# Interface edits in a nanobody designed against thiamine phosphate pyrophosphorylase

The binder, a nanobody of 122 residues, covered a compact surface of thiamine phosphate pyrophosphorylase from Flavobacteriaceae, formed by two helical stretches and the short loop between them. All structures and effects on binding came from computational prediction, and none was measured.

Target sequence (possibly a single domain): MLVLISAERFIENEETQLKSILDNGLDVLHIRKPKASFEDLKHWLQSFEPVYRSKMVLHQHHELAKEFNLKGIHLTETFRLMLGETVEDYATSFKQENLTISTSYHQKELISKSSIFDYCFLSPVFSSISKTDYAGKLFQVQDVQQKVIALGGINSAKIPLIRKMGFSGGAVLGAVWMDEDPGQSFNKIQQQYESVFR

Starting nanobody: EVQLQASGGGLVQAGGSLRLSCAASGSNFEVLFMAWYRQSPGKERELVAKSLISFKYYADSVKGRFTISNDAAKNTVDLQMNSLKPEDTAVYYCNAFVKIFSGTSVRTTSVWGQGTQVTVSS

This is the structural model for those sequences.
């Protein structure tokens, strides 16, 4: 699967770019706005038609996923650890409304075998070499039965690599939103993804 | 360092009520969630109730009788225990998951209170 993650702040023209990307066949959009208030996120979601909202997976303010009949919710690693043994009790009310449940990991060995998660992110796979000279963890997940999506430093050039590493897809963030033309940047990634993961 | 201080235990007749309280204290920390556990003689420690943001969890054996509440400004969590039964007799432990700030470093850890005895007589 190919996932786009939103900009972490509300930015100018994000809604227009997201609608265009969704119209061109993106199926899964993760909304990650960690500093957004409930009211600001609710208002922002109201600016989209239901067809767009049905593709959205919400990282914060999970109650809005039920209110707007979104695609699902995402449990950050920190939130999942806070839930601990209650994670399935928390997730049950969302699953009963046919919402997807996803989460994040930073170590391959910690990936849960529980069926409560429809997919998970594993990050960082790659990292920027411009500042730290530190590479990502370069995970190998061919032996993992769960659906694992690569996150961290993913761009169009990395799509063949994540396939070789055994990932079920990729999640993109900086490659899109740091580009001058986010829509065009995503289109290149999507074309490469469709060529490699068909 | 973060410490948890629990209070409010004691002896009560079946059908009675008790309120447990737990306070977190220390420097340069943030409480992420608080919970109550209990351990009866010969049994493993079990989660009784957990409070996290708007989410509250209760063990099946206490649903409808116990209520967890927290005060984020005071870093406290309370457990109101109503309609107590002899099988509620246990040592009750408060638990907190906290962020600890040290310069630019942040770590998360679990902290436990000393426990308080609750005894329900028939």

On the target, the first helix presented Phe79, Met82 and Leu83, the loop Glu85, and the second helix Thr86, Asp89 and Tyr90. The nanobody met them with Leu32 and Phe33 of CDR1, framework Leu47, and Lys50, Leu52, Phe55 and Tyr57 of CDR2. Numbering ran sequentially along each chain, without an antibody scheme. Each mutant was built from and compared with the best design so far, termed the template.

## p.Phe33Tyr

Against the starting template, p.Phe33Tyr was predicted to yield a better binder. This CDR1 ring lay against target Met82 both before and after the edit. Tyrosine preserved an aromatic face, a good partner for methionine, but its hydroxyl made no identified bond to the target, so the contacts did not explain the gain. The mutant became the template.

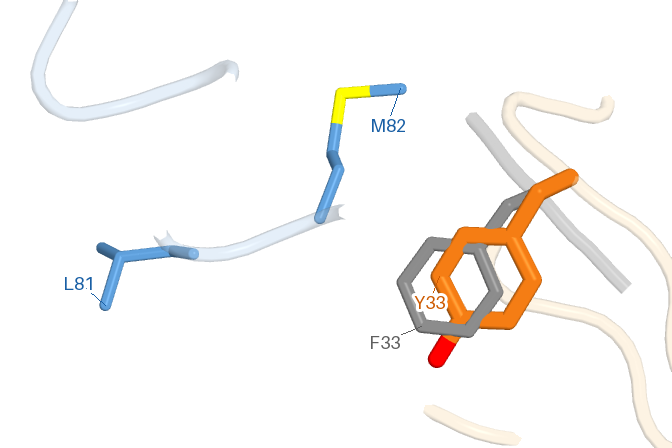
The p.Phe33Tyr edit beside target Leu81 and Met82, with the old side chain gray, the new one orange and target residues blue. Dashes in these pictures mark polar contacts in a single prediction; the description keeps to bonds found in a majority of the models.

## p.Leu52Ala, p.Ile53Arg and p.Phe55Tyr

The model estimated that p.Leu52Ala, p.Ile53Arg and p.Phe55Tyr together greatly diminished binding. In the template's CDR2, Leu52 had rested on target Phe79, Met82 and Leu83, Ile53 had grazed Phe79, and Phe55 had covered Leu83, Thr86 and Tyr90. The mutant could not be placed reliably. Lost nonpolar bulk at 52 or a charge near Phe79 may have contributed, but no edit was isolated. The template was retained.

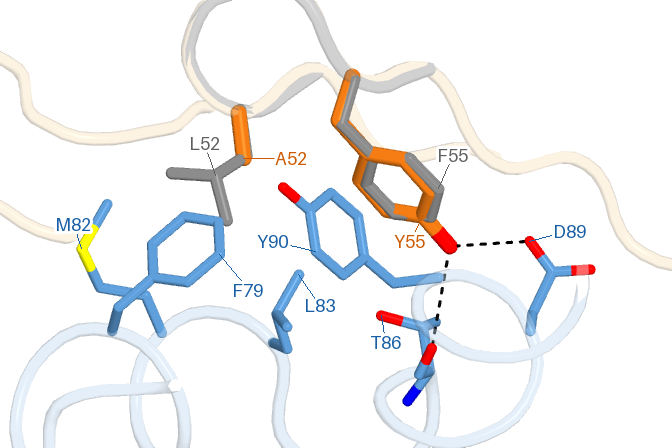
The p.Phe55Tyr and p.Leu52Ala edits with target Phe79, Met82, Leu83, Thr86, Asp89 and Tyr90.

## p.Ile53Gly, p.Lys56Leu and p.Val106Ser

For the mutant with p.Ile53Gly, p.Lys56Leu and p.Val106Ser, predicted binding strength grew. Glycine gave up the marginal contact of Ile53 with target Phe79, while positions 56 in CDR2 and 106 in CDR3 had no consistent target partner before or after. Any benefit was presumably indirect, perhaps through loop conformation. All three edits were carried forward.

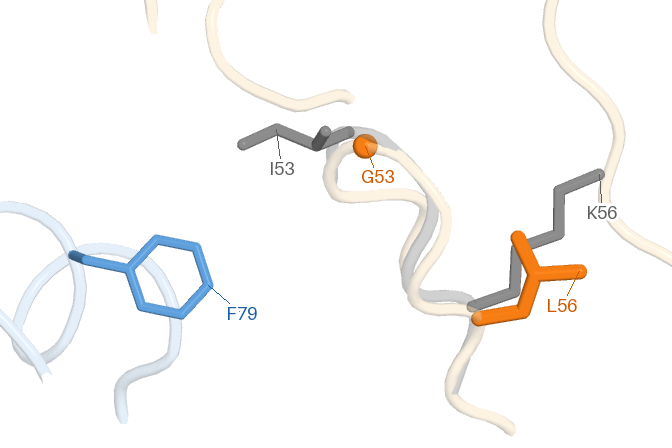
The p.Ile53Gly and p.Lys56Leu edits with target Phe79.

## p.Lys50Thr and p.Phe97Trp

Versus the template, the mutant with p.Lys50Thr and p.Phe97Trp was probably the weaker binder. Lys50 had hydrogen-bonded to the backbone of target Met82 and Leu83, and the shorter threonine lost these bonds. In CDR3, Phe97 had touched Met82, whereas tryptophan also reached Thr78 and Leu81, and binder Thr108 now met Thr78. The wider contact may have failed to repay the loss of lysine, whose amine suits the free carbonyls at a helix end. Neither edit was kept.

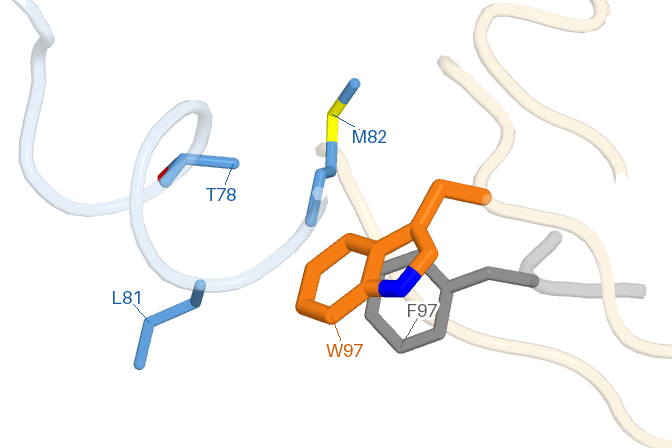
The p.Phe97Trp edit with target Thr78, Leu81 and Met82.

## p.Leu52Tyr and p.Phe97Leu

Owing to p.Leu52Tyr and p.Phe97Leu, the modelled complex weakened sharply. Leu52 had fitted against target Phe79, Met82 and Leu83, and Phe97 against Met82, but no dependable arrangement emerged for the mutant. A large, rigid tyrosine may have crowded a site suited to an aliphatic side chain, although the edit at 97 could not be excluded. Both were discarded.

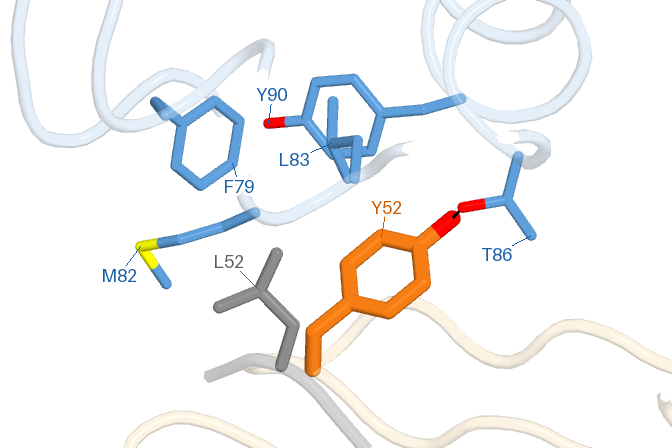
The p.Leu52Tyr edit with target Phe79, Met82, Leu83, Thr86 and Tyr90.

## p.Leu52Ile and p.Phe55Tyr

The binder bearing p.Leu52Ile and p.Phe55Tyr was expected to stick to the target better than the template. Ile52 kept target Met82 and Leu83 but no longer reached Phe79. Tyr55, like phenylalanine, lay over Leu83, Thr86 and Tyr90, and it added hydrogen bonds to Asp89 and the Thr86 backbone. A ring with a polar tip plausibly suited this boundary between nonpolar and acidic surface, though credit could not be divided between the edits.

Both entered the template. The result also suggested that Tyr55 had not by itself caused the large decline seen with Ala52 and Arg53.

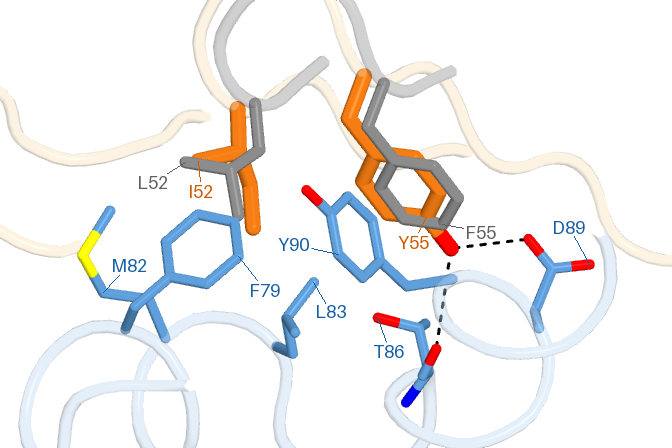
The p.Phe55Tyr and p.Leu52Ile edits with target Phe79, Met82, Leu83, Thr86, Asp89 and Tyr90.

## p.Ile52Leu and p.Thr108Asn

Against the template, p.Ile52Leu with p.Thr108Asn was predicted to give a poorer binder. Leucine regained target Phe79 alongside Met82 and Leu83, while CDR3 position 108 made no lasting contact as either residue. Touching more of the target thus brought no net advantage, and the contacts left the decline unexplained. The template stood.

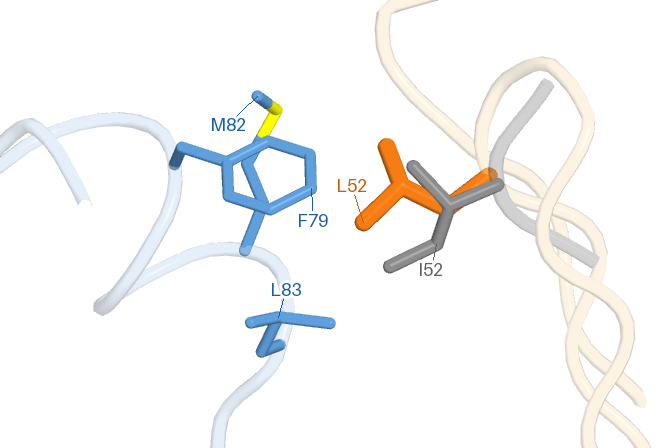
The p.Ile52Leu edit with target Phe79, Met82 and Leu83.

## p.Ile52Leu and p.Ile100Val

The model estimated that p.Ile52Leu with p.Ile100Val diminished binding. Leu52 again added target Phe79 to its contacts, and CDR3 position 100 had no regular partner in either form. Two declines sharing the return to leucine suggested that isoleucine, branched nearer the backbone, fitted better against Met82 and Leu83, although each mutant carried a second edit. Neither edit was adopted.

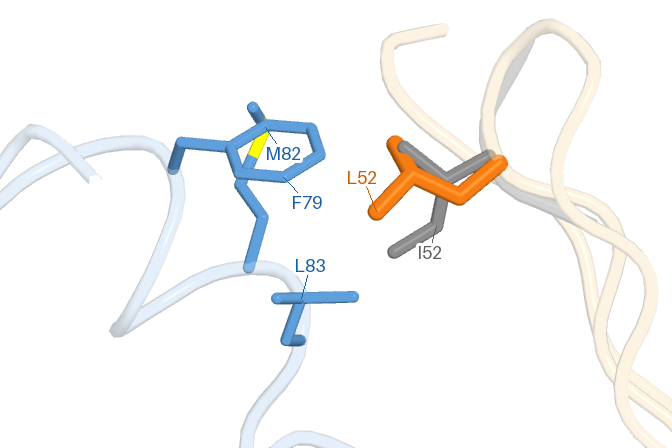
The p.Ile52Leu edit of this mutant beside target Phe79, Met82 and Leu83.

## p.Leu32Phe, p.Tyr55Met and p.Tyr57Trp

For the mutant with p.Leu32Phe, p.Tyr55Met and p.Tyr57Trp, predicted binding strength shrank severely. Leu32 had adjoined target Met82, Tyr55 had bonded to Thr86 and Asp89, and Tyr57 had leaned on those same residues. The mutant's position on the target was uncertain. Methionine lacked both ring and hydroxyl, and the enlarged side chains at 32 and 57 may have compounded that loss. The template was unchanged.

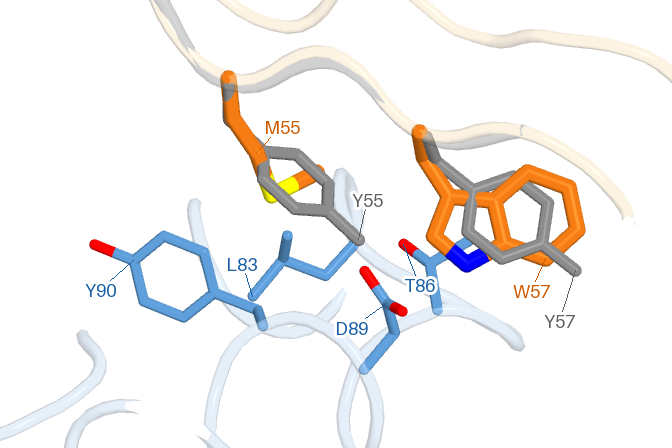
The p.Tyr55Met and p.Tyr57Trp edits, laid onto the earlier design's pose, with target Leu83, Thr86, Asp89 and Tyr90.

## p.Phe97Gly, p.Ser102Thr and p.Thr108Asn

Versus the template, the mutant with p.Phe97Gly, p.Ser102Thr and p.Thr108Asn was probably the stronger binder. Among these CDR3 edits, glycine removed the contact of Phe97 with target Met82, position 102 remained without a partner, and Asn108 newly brushed Thr78. So faint a contact hardly accounted for the gain, but the ring at 97 appeared dispensable in this setting. All three edits joined the template.

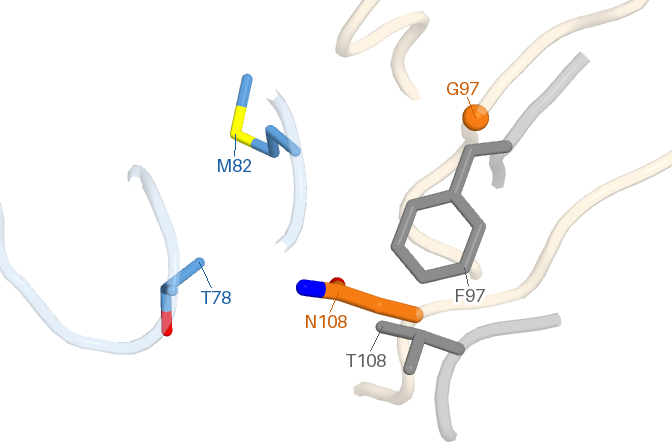
The p.Phe97Gly and p.Thr108Asn edits with target Thr78 and Met82.

## p.Leu32Phe and p.Tyr57Gln

Owing to p.Leu32Phe and p.Tyr57Gln, the modelled complex weakened drastically. Leu32 had met target Met82, and Tyr57 had covered Thr86 and Asp89, but the mutant settled into no credible binding mode. Flexible glutamine may have been a poor substitute for the tyrosine ring, or phenylalanine too bulky beside Met82. Both edits were dropped.

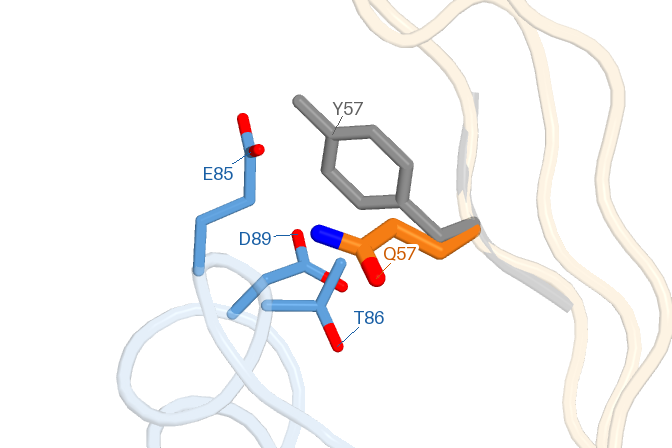
The p.Tyr57Gln edit, laid onto the earlier design's pose, with target Glu85, Thr86 and Asp89.

## p.Met34Arg, p.Ser54Thr and p.Ser105Gly

The binder bearing p.Met34Arg, p.Ser54Thr and p.Ser105Gly was expected to stick about as well as the template. These positions, one in each CDR, did not consistently engage the target before or after, which may explain their tolerance. Binder Tyr55 lost its hydrogen bond to the target Thr86 backbone without evident cost. The template was kept.

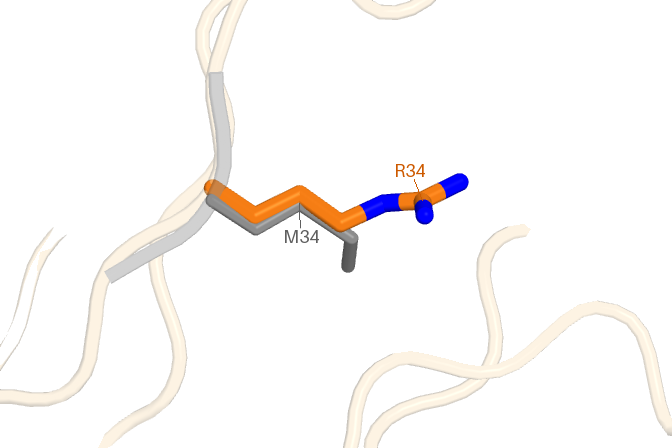
The p.Met34Arg edit, with no target residue close enough to be drawn.

## p.Tyr33Pro, p.Tyr55Ala and p.Tyr57Phe

Against the template, p.Tyr33Pro, p.Tyr55Ala and p.Tyr57Phe were predicted to leave a far poorer binder. The edits removed the ring facing target Met82, the ring and hydroxyl engaging Leu83, Thr86, Asp89 and Tyr90, and the hydroxyl of Tyr57. No trustworthy complex resulted. The lost rings were plausible causes, and proline may have distorted CDR1, so little could be concluded about Phe57. None was retained.

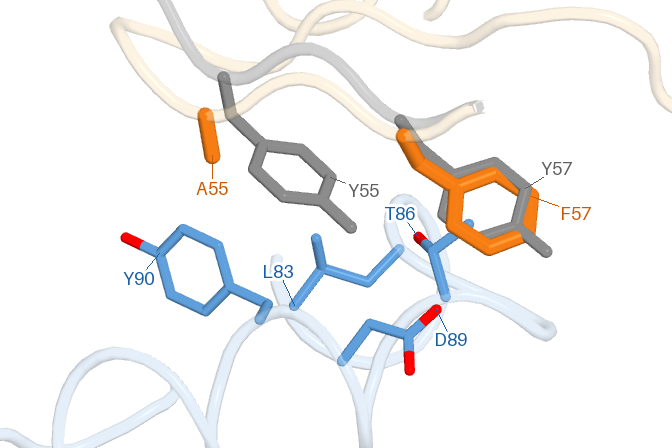
The p.Tyr55Ala and p.Tyr57Phe edits with target Leu83, Thr86, Asp89 and Tyr90.

## p.Leu32Met, p.Ile52Val and p.Tyr55Glu

The model estimated that p.Leu32Met, p.Ile52Val and p.Tyr55Glu steeply diminished binding, and it could not dock the mutant with certainty. All three original residues had contacted target Met82 or Leu83. Glutamate would have brought a negative charge near Asp89, to which Tyr55 had bonded, and valine offered less nonpolar surface than isoleucine. The contributions were not separable, and the template remained.

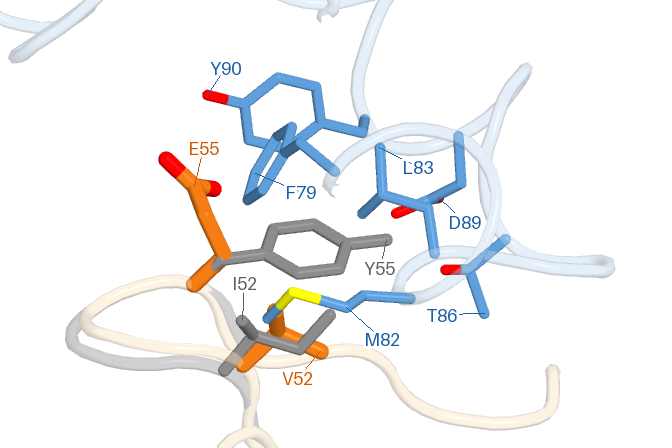
The p.Tyr55Glu and p.Ile52Val edits, laid onto the earlier design's pose, with target Phe79, Met82, Leu83, Thr86, Asp89 and Tyr90.

## p.Tyr57Thr and p.Asn108Ser

For the mutant with p.Tyr57Thr and p.Asn108Ser, predicted binding strength fell greatly. Thr57 kept target Thr86 but lost Asp89, and Ser108 lost the light contact with Thr78. Binder Tyr55, though unedited, gave up its packing against Thr86 and its hydrogen bonds to Thr86 and Asp89. This suggested that Tyr57 had helped hold its neighbor against the second helix. The edits were set aside.

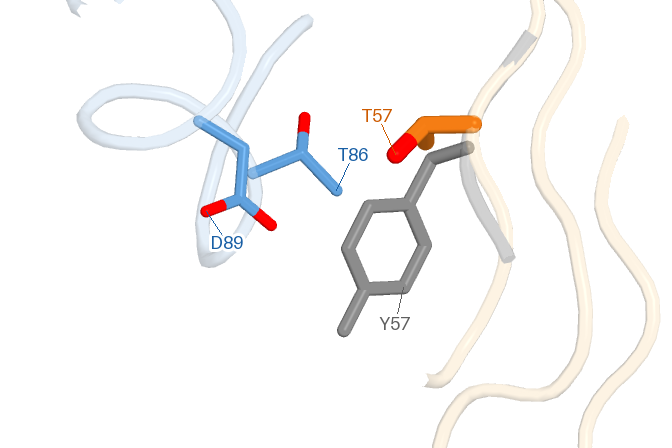
The p.Tyr57Thr edit with target Thr86 and Asp89.

## p.Tyr55Arg

Versus the template, the p.Tyr55Arg mutant was probably a much weaker binder, and its placement was unresolved. This single edit isolated position 55. Arginine could in principle have paired with target Asp89, but it apparently could not replace a ring that both covered Leu83, Thr86 and Tyr90 and positioned a hydroxyl for hydrogen bonding. Tyr55 was retained.

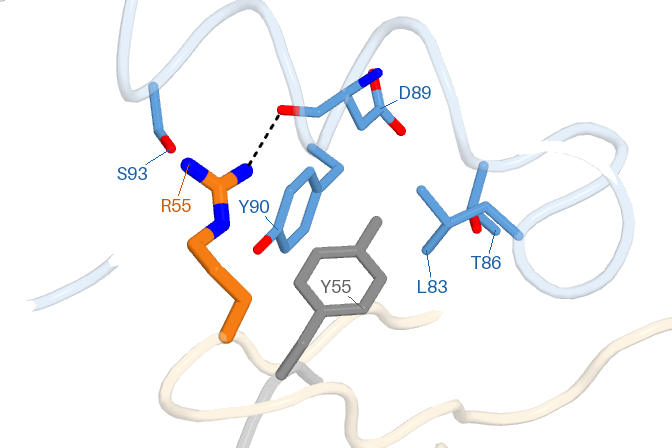
The p.Tyr55Arg edit with target Leu83, Thr86, Asp89, Tyr90 and Ser93.

## The resulting design and the target's preferences

The best design was the template formed by adding p.Phe97Gly, p.Ser102Thr and p.Thr108Asn to the earlier p.Phe33Tyr, p.Leu52Ile, p.Ile53Gly, p.Phe55Tyr, p.Lys56Leu and p.Val106Ser. It was predicted to bind far better than the starting nanobody, through a confidently modelled interface.

Final sequence: EVQLQASGGGLVQAGGSLRLSCAASGSNFEVLYMAWYRQSPGKERELVAKSIGSYLYYADSVKGRFTISNDAAKNTVDLQMNSLKPEDTAVYYCNAGVKIFTGTSSRNTSVWGQGTQVTVSS

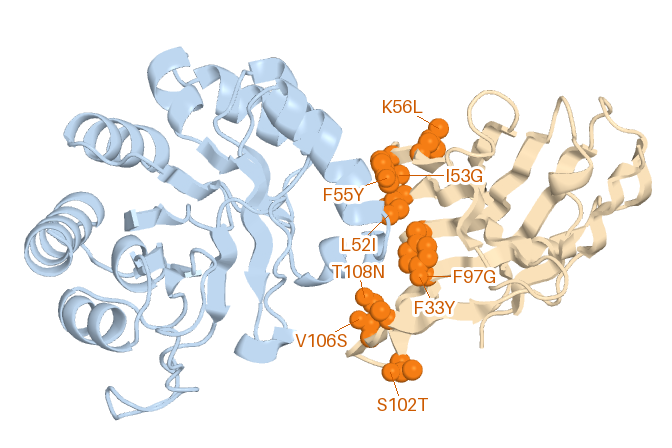
The final complex, with the target pale blue, the binder pale orange and side chains differing from the start shown as orange spheres.

The predictions favored an interface carried mainly by CDR2. At target Met82 and Leu83, they favored a medium-sized aliphatic residue at binder position 52, preferably isoleucine, with Leu32 and Tyr33 flanking Met82 and Lys50 bonding to the backbone. Framework Leu47, never edited, lay against target Glu85. Along the second helix, they favored Tyr55, combining nonpolar cover with hydrogen bonding to Asp89, and Tyr57 beside it over Thr86 and Asp89.

The clearest change to avoid was loss of the ring at 55, since every nonaromatic replacement accompanied a large predicted decline. Mutants that replaced Leu32, Lys50 or Tyr57, or put alanine, valine or tyrosine at 52, were also disfavored, although those edits were only tested in combination. Extra contact with target Phe79, or more bulk at binder position 97, did not accompany better predicted binding.